# A nanobody against a mycobacterial-type phosphatase, residue by residue

Target, a phosphotyrosine protein phosphatase I domain-containing protein from Mycobacteriales: MRILFVCTGNICRSPTAERLADAHAISGLHTESAGIHAVVGHPIETTAAAVLESMGADSKNFSARRFVPAMAKDADLILTMTLEQRASVLSQAPMALRKTFTLTEAASLVESGARTVPELSAARPRIRVPAADILDPIGGDAEVFKATANAIAGSLSTLLSGLAI

Starting nanobody: EVQLVESGGGLVQPGGSLRLSCAASGFAFQLHEMSWVRQAPGKGLEWVATIGFFDDDTDYVDSVKGRFTISRDNAKKSLYLQMNSLRAEDTAVYYCANLVGNRGRIAYRGQGTLVTVSS

Predicted starting complex, target first:
Amino acid sequence: MRILFVCTGNICRSPTAERLADAHAISGLHTESAGIHAVVGHPIETTAAAVLESMGADSKNFSARRFVPAMAKDADLILTMTLEQRASVLSQAPMALRKTFTLTEAASLVESGARTVPELSAARPRIRVPAADILDPIGGDAEVFKATANAIAGSLSTLLSGLAI
Amino acid sequence: EVQLVESGGGLVQPGGSLRLSCAASGFAFQLHEMSWVRQAPGKGLEWVATIGFFDDDTDYVDSVKGRFTISRDNAKKSLYLQMNSLRAEDTAVYYCANLVGNRGRIAYRGQGTLVTVSS
């Protein structure tokens, strides 16, 4: 299974999600990330990288890249950090409608019993209380970065515990 | 294969202490919140304590606060519960568990270790 994580800059949230998911070391799982308005070529933001390393994941050899529709075609599942980012992905790649969710949304759907990408898609219209967005830590202190990483890690733990890979 | 193996249970007098251990394998232990849950004879499962992704992120059921301490060693993939000032009502099978989501669903748990607090 190939998962594409998407945020805006591709230097904080989506790299954290990519590298934490990779650190789960699940056989058959491949993870990548991109940004709607990426800081192209840049490494993971320094504070985000330090938090990521403290959680036992690798922050090195990362280069931010802009989201393009070809990435959506190649992914089996697309996970954005916010609903606004989901809308942006779908405006560029409408064929990805049935495989694009926010991370917290996908985790909630798995918690409710969905196991496959088609099952996530079928269950999505039944959501009554929207899952929270994972907000941008840029401009905050180290505690804000830790809180963002915790939210990502918790959603990944829920998602990957139930998702059929 | 995910495995959680508890140890350290036994018979202890009221006021005594025990330290439970849980050895984890088959998953990225450091990337999961870990919990202890217990089941007293004839009762349902009760959540006891949780430790998050960072060592200082702990929470306890009120009945054990100040007496029990949850800890983890990510390098050894181990979870611990230090139980002090034990009482008869602490008698239960104790399970090491990974709880996920807002509802605290058990994703993985071990076979349990029996703690008996009796004179």

The site is mostly helical. In the starting complex, the nanobody's CDR1 rests against target A23 and H24, while CDR2 lays F53 and F54 across target M55 and the helix face from K146 to G154. CDR3 meets target T158 and S161 further along that helix, and reaches over to E111 and the loop carrying R115.

All the structures and binding outcomes here come from computation rather than measurement. Residues are numbered sequentially along each chain, not by an antibody scheme. Each mutant is made from, and compared with, the best nanobody so far, which we call the incumbent.

## CDR2 and the tip of CDR3

F54L, in CDR2, is predicted to impair binding. The phenylalanine lies against target M55, K146 and N150, whereas the leucine mutant cannot be placed on the target with confidence. The starting interface may depend on the broad surface of that ring, but without a reliable structure this is only an inference.

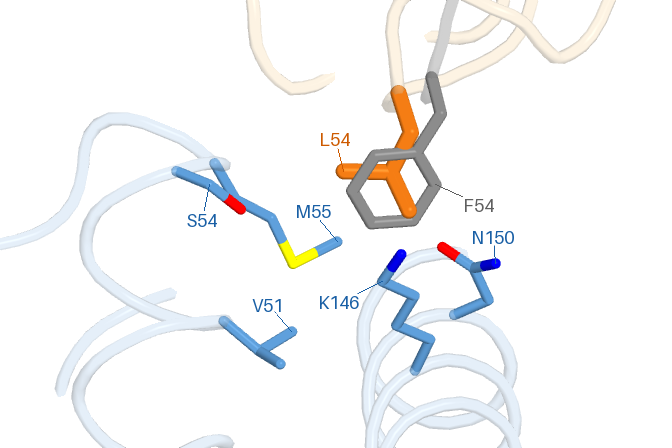
F54L beside target M55, K146 and N150, with the old side chain in gray, the new one in orange and target residues in blue. Each close-up shows one of several predicted models, with close polar atoms joined by dashes; only those that persist from model to model count as bonds in the text.

In CDR3, V100L is predicted to be tolerated, with no clear gain. Valine touches target T158, and the longer leucine reaches S161 as well. Meanwhile, hydrogen bonds from the binder's R103 backbone to target E111 and from its R105 to target S161 disappear, perhaps offsetting the extra packing. Valine stays.

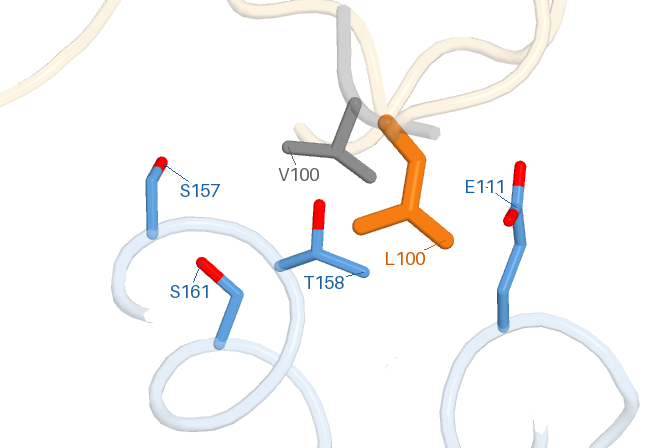
V100L with target E111, S157, T158 and S161.

N102L leaves the modelled interaction essentially unchanged, and is not kept. This CDR3 residue hydrogen-bonds to target E111 through its backbone, before and after the mutation. Leucine offers the same main-chain atoms as asparagine, which probably explains why so different a side chain matters so little.

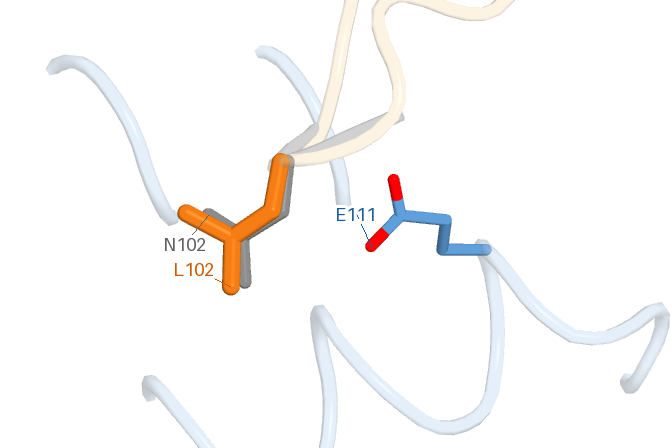
N102L next to target E111.

## Around CDR1, CDR3 and the target's S157–S161 helix

With Q30W, in CDR1, the modelled interaction gets weaker. The glutamine only grazes target M55 and G56, and the tryptophan mutant has no dependable bound arrangement. There is little contact to lose here, so the trouble may lie in accommodating a bulky indole ring.

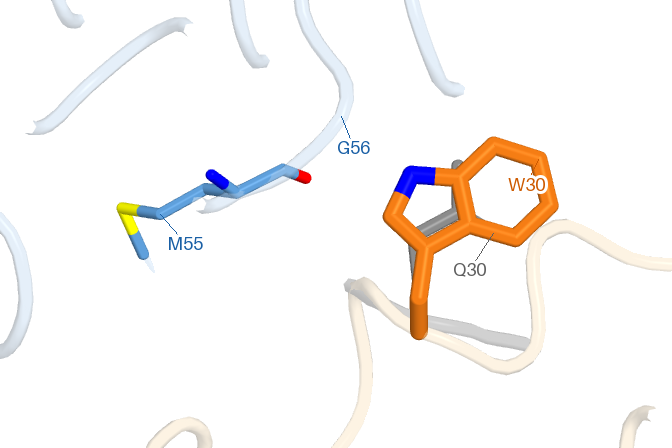
Q30W near target M55 and G56.

E33Q, also in CDR1, is predicted to improve binding. The glutamate has no consistent partner, but glutamine hydrogen-bonds to target T158 and makes a backbone hydrogen bond with target S157. An amide keeps nearly the same shape while dropping the charge and adding a donor, which plausibly suits a sheltered spot beside neutral hydroxyls.

The surrounding network shifts too. Binder H32 gains hydrogen bonds to target H24 and S161, and binder N98 also bonds to S161. In exchange, binder G101, R103 and R105 give up their bonds to target T158, E111 and S161, respectively. This mutant becomes the incumbent.

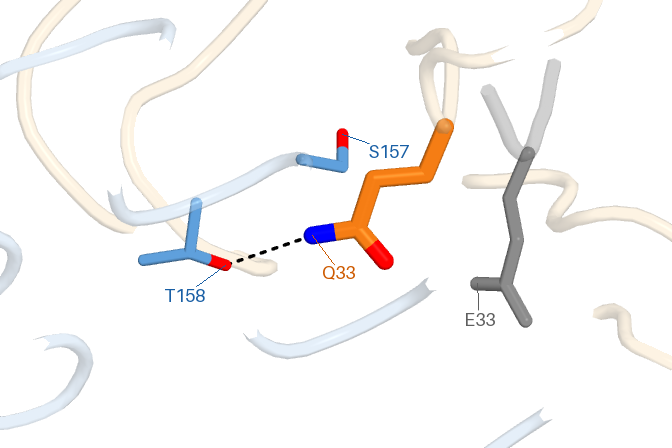
E33Q with target S157 and T158.

The CDR3 mutation L99E is predicted to diminish binding. Leucine just brushes target S161, and glutamate finds no lasting contact. Binder F53 and R105 gain packing against target N150 and E111, respectively, but binder A28 and H32 both let go of target H24. An unpartnered charge near the interface may be shifting the nanobody at the expense of CDR1.

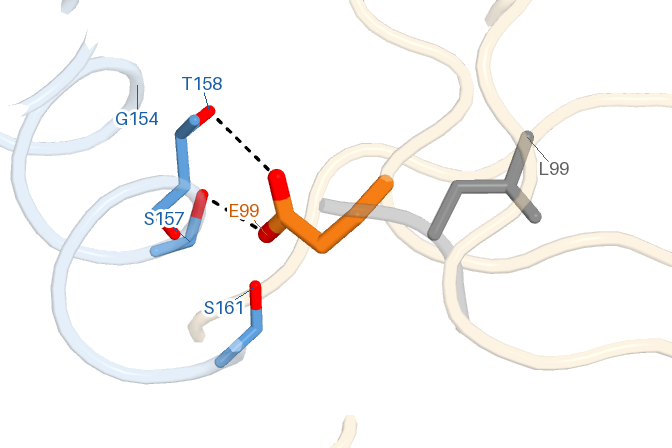
L99E with target G154, S157, T158 and S161.

Nearby, G101P is predicted to be damaging. The glycine makes only glancing contact with target E111 and T158, and with proline the position of the binder becomes uncertain. Glycine takes up little room and allows backbone angles that other residues disfavor, and CDR3 may need either property here.

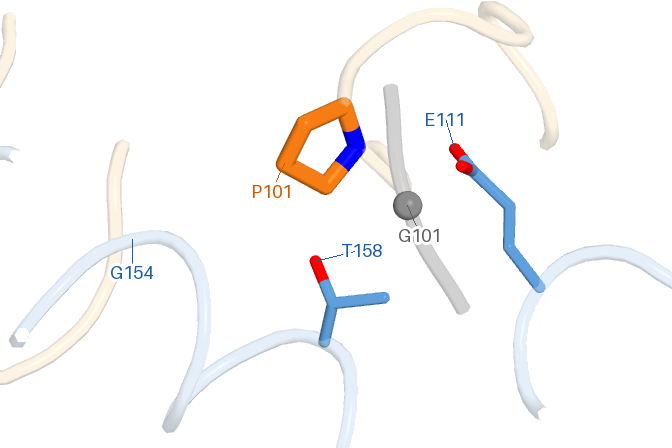
G101P with target E111, G154 and T158.

Back in CDR1, H32N is predicted to be advantageous. Histidine sits against target H24 and hydrogen-bonds to it, as well as to S157 and S161. Asparagine keeps only the bonds to the serines. A compact amide may fit those hydroxyls more comfortably, though the contacts alone do not explain the gain. H32N joins E33Q in the incumbent.

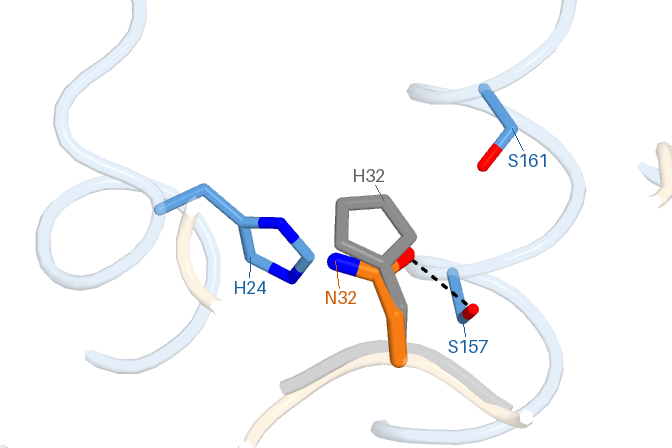
H32N among target H24, S157 and S161.

## The flanks: the R115 loop and the patch around A153

R105Y, in CDR3, is predicted to impair binding severely. Arginine lies close to target R115, so removing its charge might look helpful. However, it also hydrogen-bonds to the backbone of target V110 and G162 and lies along G113 and R115. Tyrosine merely skims target R115 and S161, and binder V100 loses its contact with target G162. A long side chain able to donate to backbone carbonyls seems to be worth more than any repulsion costs.

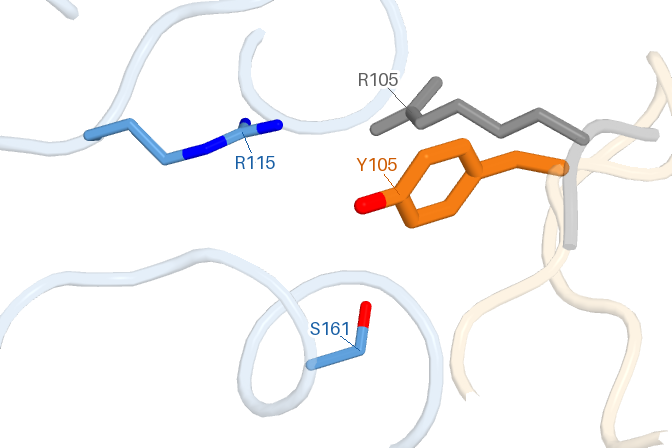
R105Y with target R115 and S161, the old binder superimposed on the new pose.

The modelled interaction gets stronger with F53I, in CDR2. Phenylalanine covers target A153 and G154, while isoleucine touches A153 alone, so added contact is not the explanation. Alanine and glycine make a shallow surface on the helix, and a smaller aliphatic group may let the loop settle there more easily. F53I is carried forward.

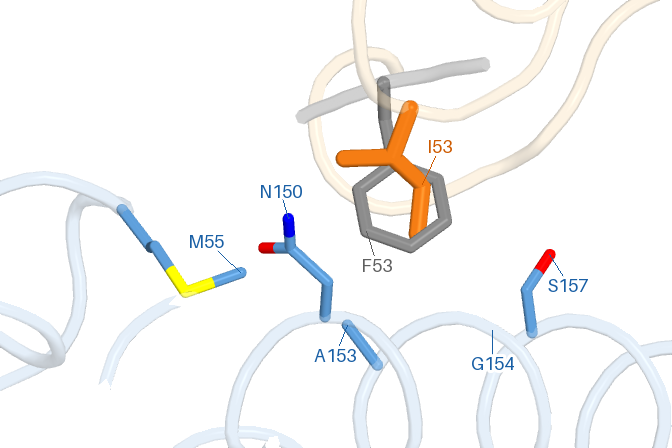
F53I with target M55, N150, A153, G154 and S157.

V100N is predicted to be highly damaging. In the incumbent, this CDR3 valine nestles against target V110, S161 and G162, and the mutant yields no trustworthy complex. Asparagine is similar in size, but its amide needs hydrogen-bond partners once taken out of water. Since leucine is tolerated in the starting design, the likely requirement is nonpolar character more than an exact shape.

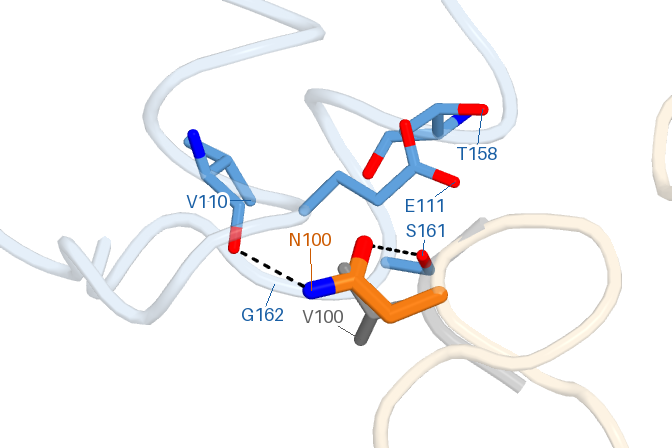
V100N with target V110, E111, T158, S161 and G162.

F54L, now made on the incumbent carrying E33Q, H32N and F53I, is predicted to boost binding. In this background the phenylalanine contacts only target N150. Leucine fits against M55, A149 and N150 and adds a backbone hydrogen bond to N150, and the mutant becomes the incumbent.

The same mutation is predicted to be damaging in the starting design, where the ring also reaches target M55 and K146. The neighboring F53I is a tempting explanation for the reversal, but the backgrounds differ by three mutations and no comparison singles it out.

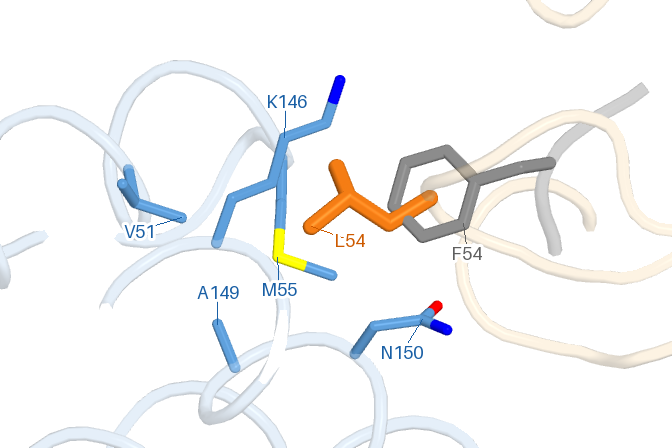
F54L with target V51, M55, K146, A149 and N150.

With I53N, the modelled interaction gets much weaker. Asparagine hardly reaches target A153, where isoleucine rests. Binder L54 also loses its packing against target M55 and its backbone bond to N150, and binder N32 loses its bond to target S157. A new bond from binder R105 to the backbone of target A114 does not make up the difference. A nonpolar contact at position 53 probably helps to seat the whole of CDR2.

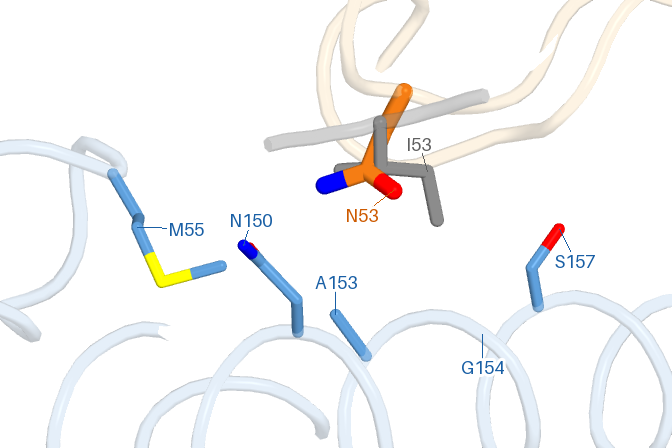
I53N with target M55, N150, A153, G154 and S157.

In CDR3, G101R is predicted to diminish binding sharply. Target E111, which the glycine lightly touches, might seem a natural partner for arginine, yet no convincing bound structure emerges. With both a rigid proline and a long, flexible arginine disfavored, the simplest reading is that the loop needs glycine's small size or its backbone freedom.

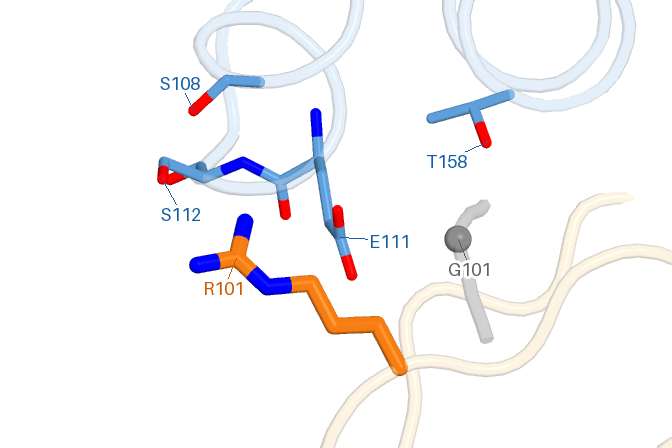
G101R with target S108, E111, S112 and T158, the mutant superimposed on the earlier design's pose.

I53P is predicted to impair binding. Proline preserves the contact with target A153, but the backbone bond from binder L54 to target N150 goes, as does the packing of binder A107 against target S161. Keeping a nonpolar contact may be why the penalty is milder than with asparagine, while the constrained ring may distort CDR2. Isoleucine stays.

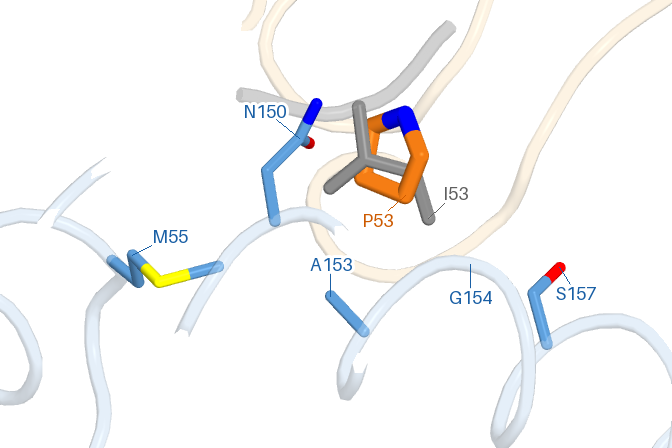
I53P with target M55, N150, A153, G154 and S157.

## The rim at target H24 and N150

A28T, in CDR1, is predicted to be tolerated, without a net benefit. Alanine touches target H24, whereas threonine lies against both A23 and H24 and hydrogen-bonds to their backbone. Elsewhere, binder N32 loses its bonds to target S157 and S161, and binder L54 its backbone bond to target N150. The local gain and the distant losses appear to cancel, and the incumbent keeps alanine.

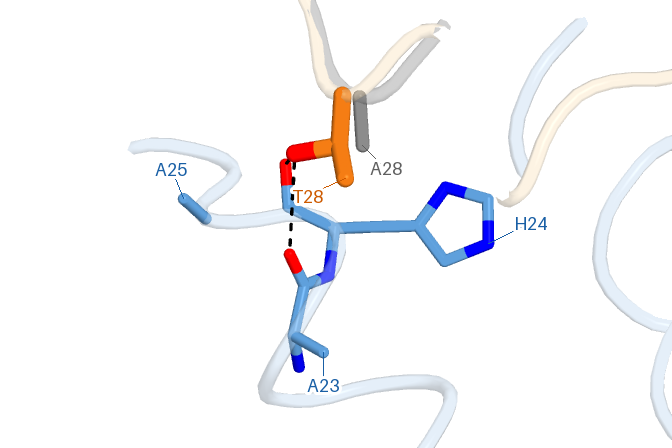
A28T beside target A23, H24 and A25.

L54T makes little difference to the modelled interaction. Of leucine's contacts with target M55, A149 and N150, threonine keeps only the packing against N150, without the backbone bond. The bonds from binder N32 to target S157 and S161 are lost as well. These contacts do not explain why the mutant holds up so well, and leucine is retained.

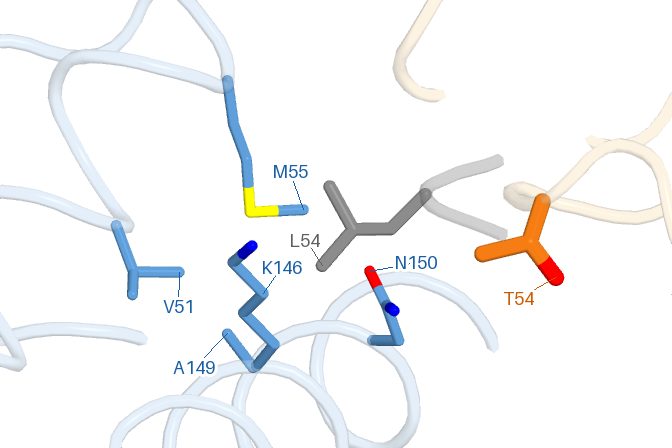
L54T with target V51, M55, K146, A149 and N150.

## The interface as a whole

The best design of the series carries E33Q, H32N, F53I and F54L. It is predicted to bind far better than the starting nanobody, and its interface is modelled with confidence.

Its sequence: EVQLVESGGGLVQPGGSLRLSCAASGFAFQLNQMSWVRQAPGKGLEWVATIGILDDDTDYVDSVKGRFTISRDNAKKSLYLQMNSLRAEDTAVYYCANLVGNRGRIAYRGQGTLVTVSS

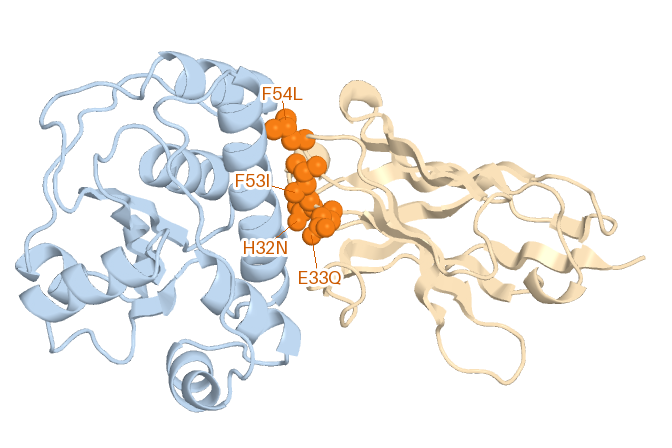
The whole final complex, with the target in pale blue, the binder in pale orange and the side chains that differ from the start as orange spheres.

At the center of this site, the predictions favor neutral amides facing the helix hydroxyls. Binder N32 bonds to target S157 and S161, binder Q33 makes a backbone bond with S157, and binder N98 bonds to S161. Asparagine is preferred to histidine at 32 and glutamine to glutamate at 33, although the N32 bonds can vanish without a net predicted cost.

On one flank, they favor an aliphatic side chain at binder position 53, with isoleucine the best of those tried against target A153. Beside it, leucine or threonine serves at 54 against target N150, though the preference there depends on the rest of the binder. Binder A28 and L31 cover the rim around target H24. On the other flank, they favor a nonpolar residue at binder 100 against target V110, S161 and G162, a glycine at binder 101, and an arginine at binder 105 to reach the backbone of target V110 and G162. Binder positions 28 and 102 accept the substitutions tried.

The changes to avoid in the binder, as far as the predictions go, are asparagine at the nonpolar positions 53 and 100, proline at 53, proline or arginine at 101, glutamate at 99, tryptophan at 30, and trading R105 for tyrosine simply because a like charge sits nearby.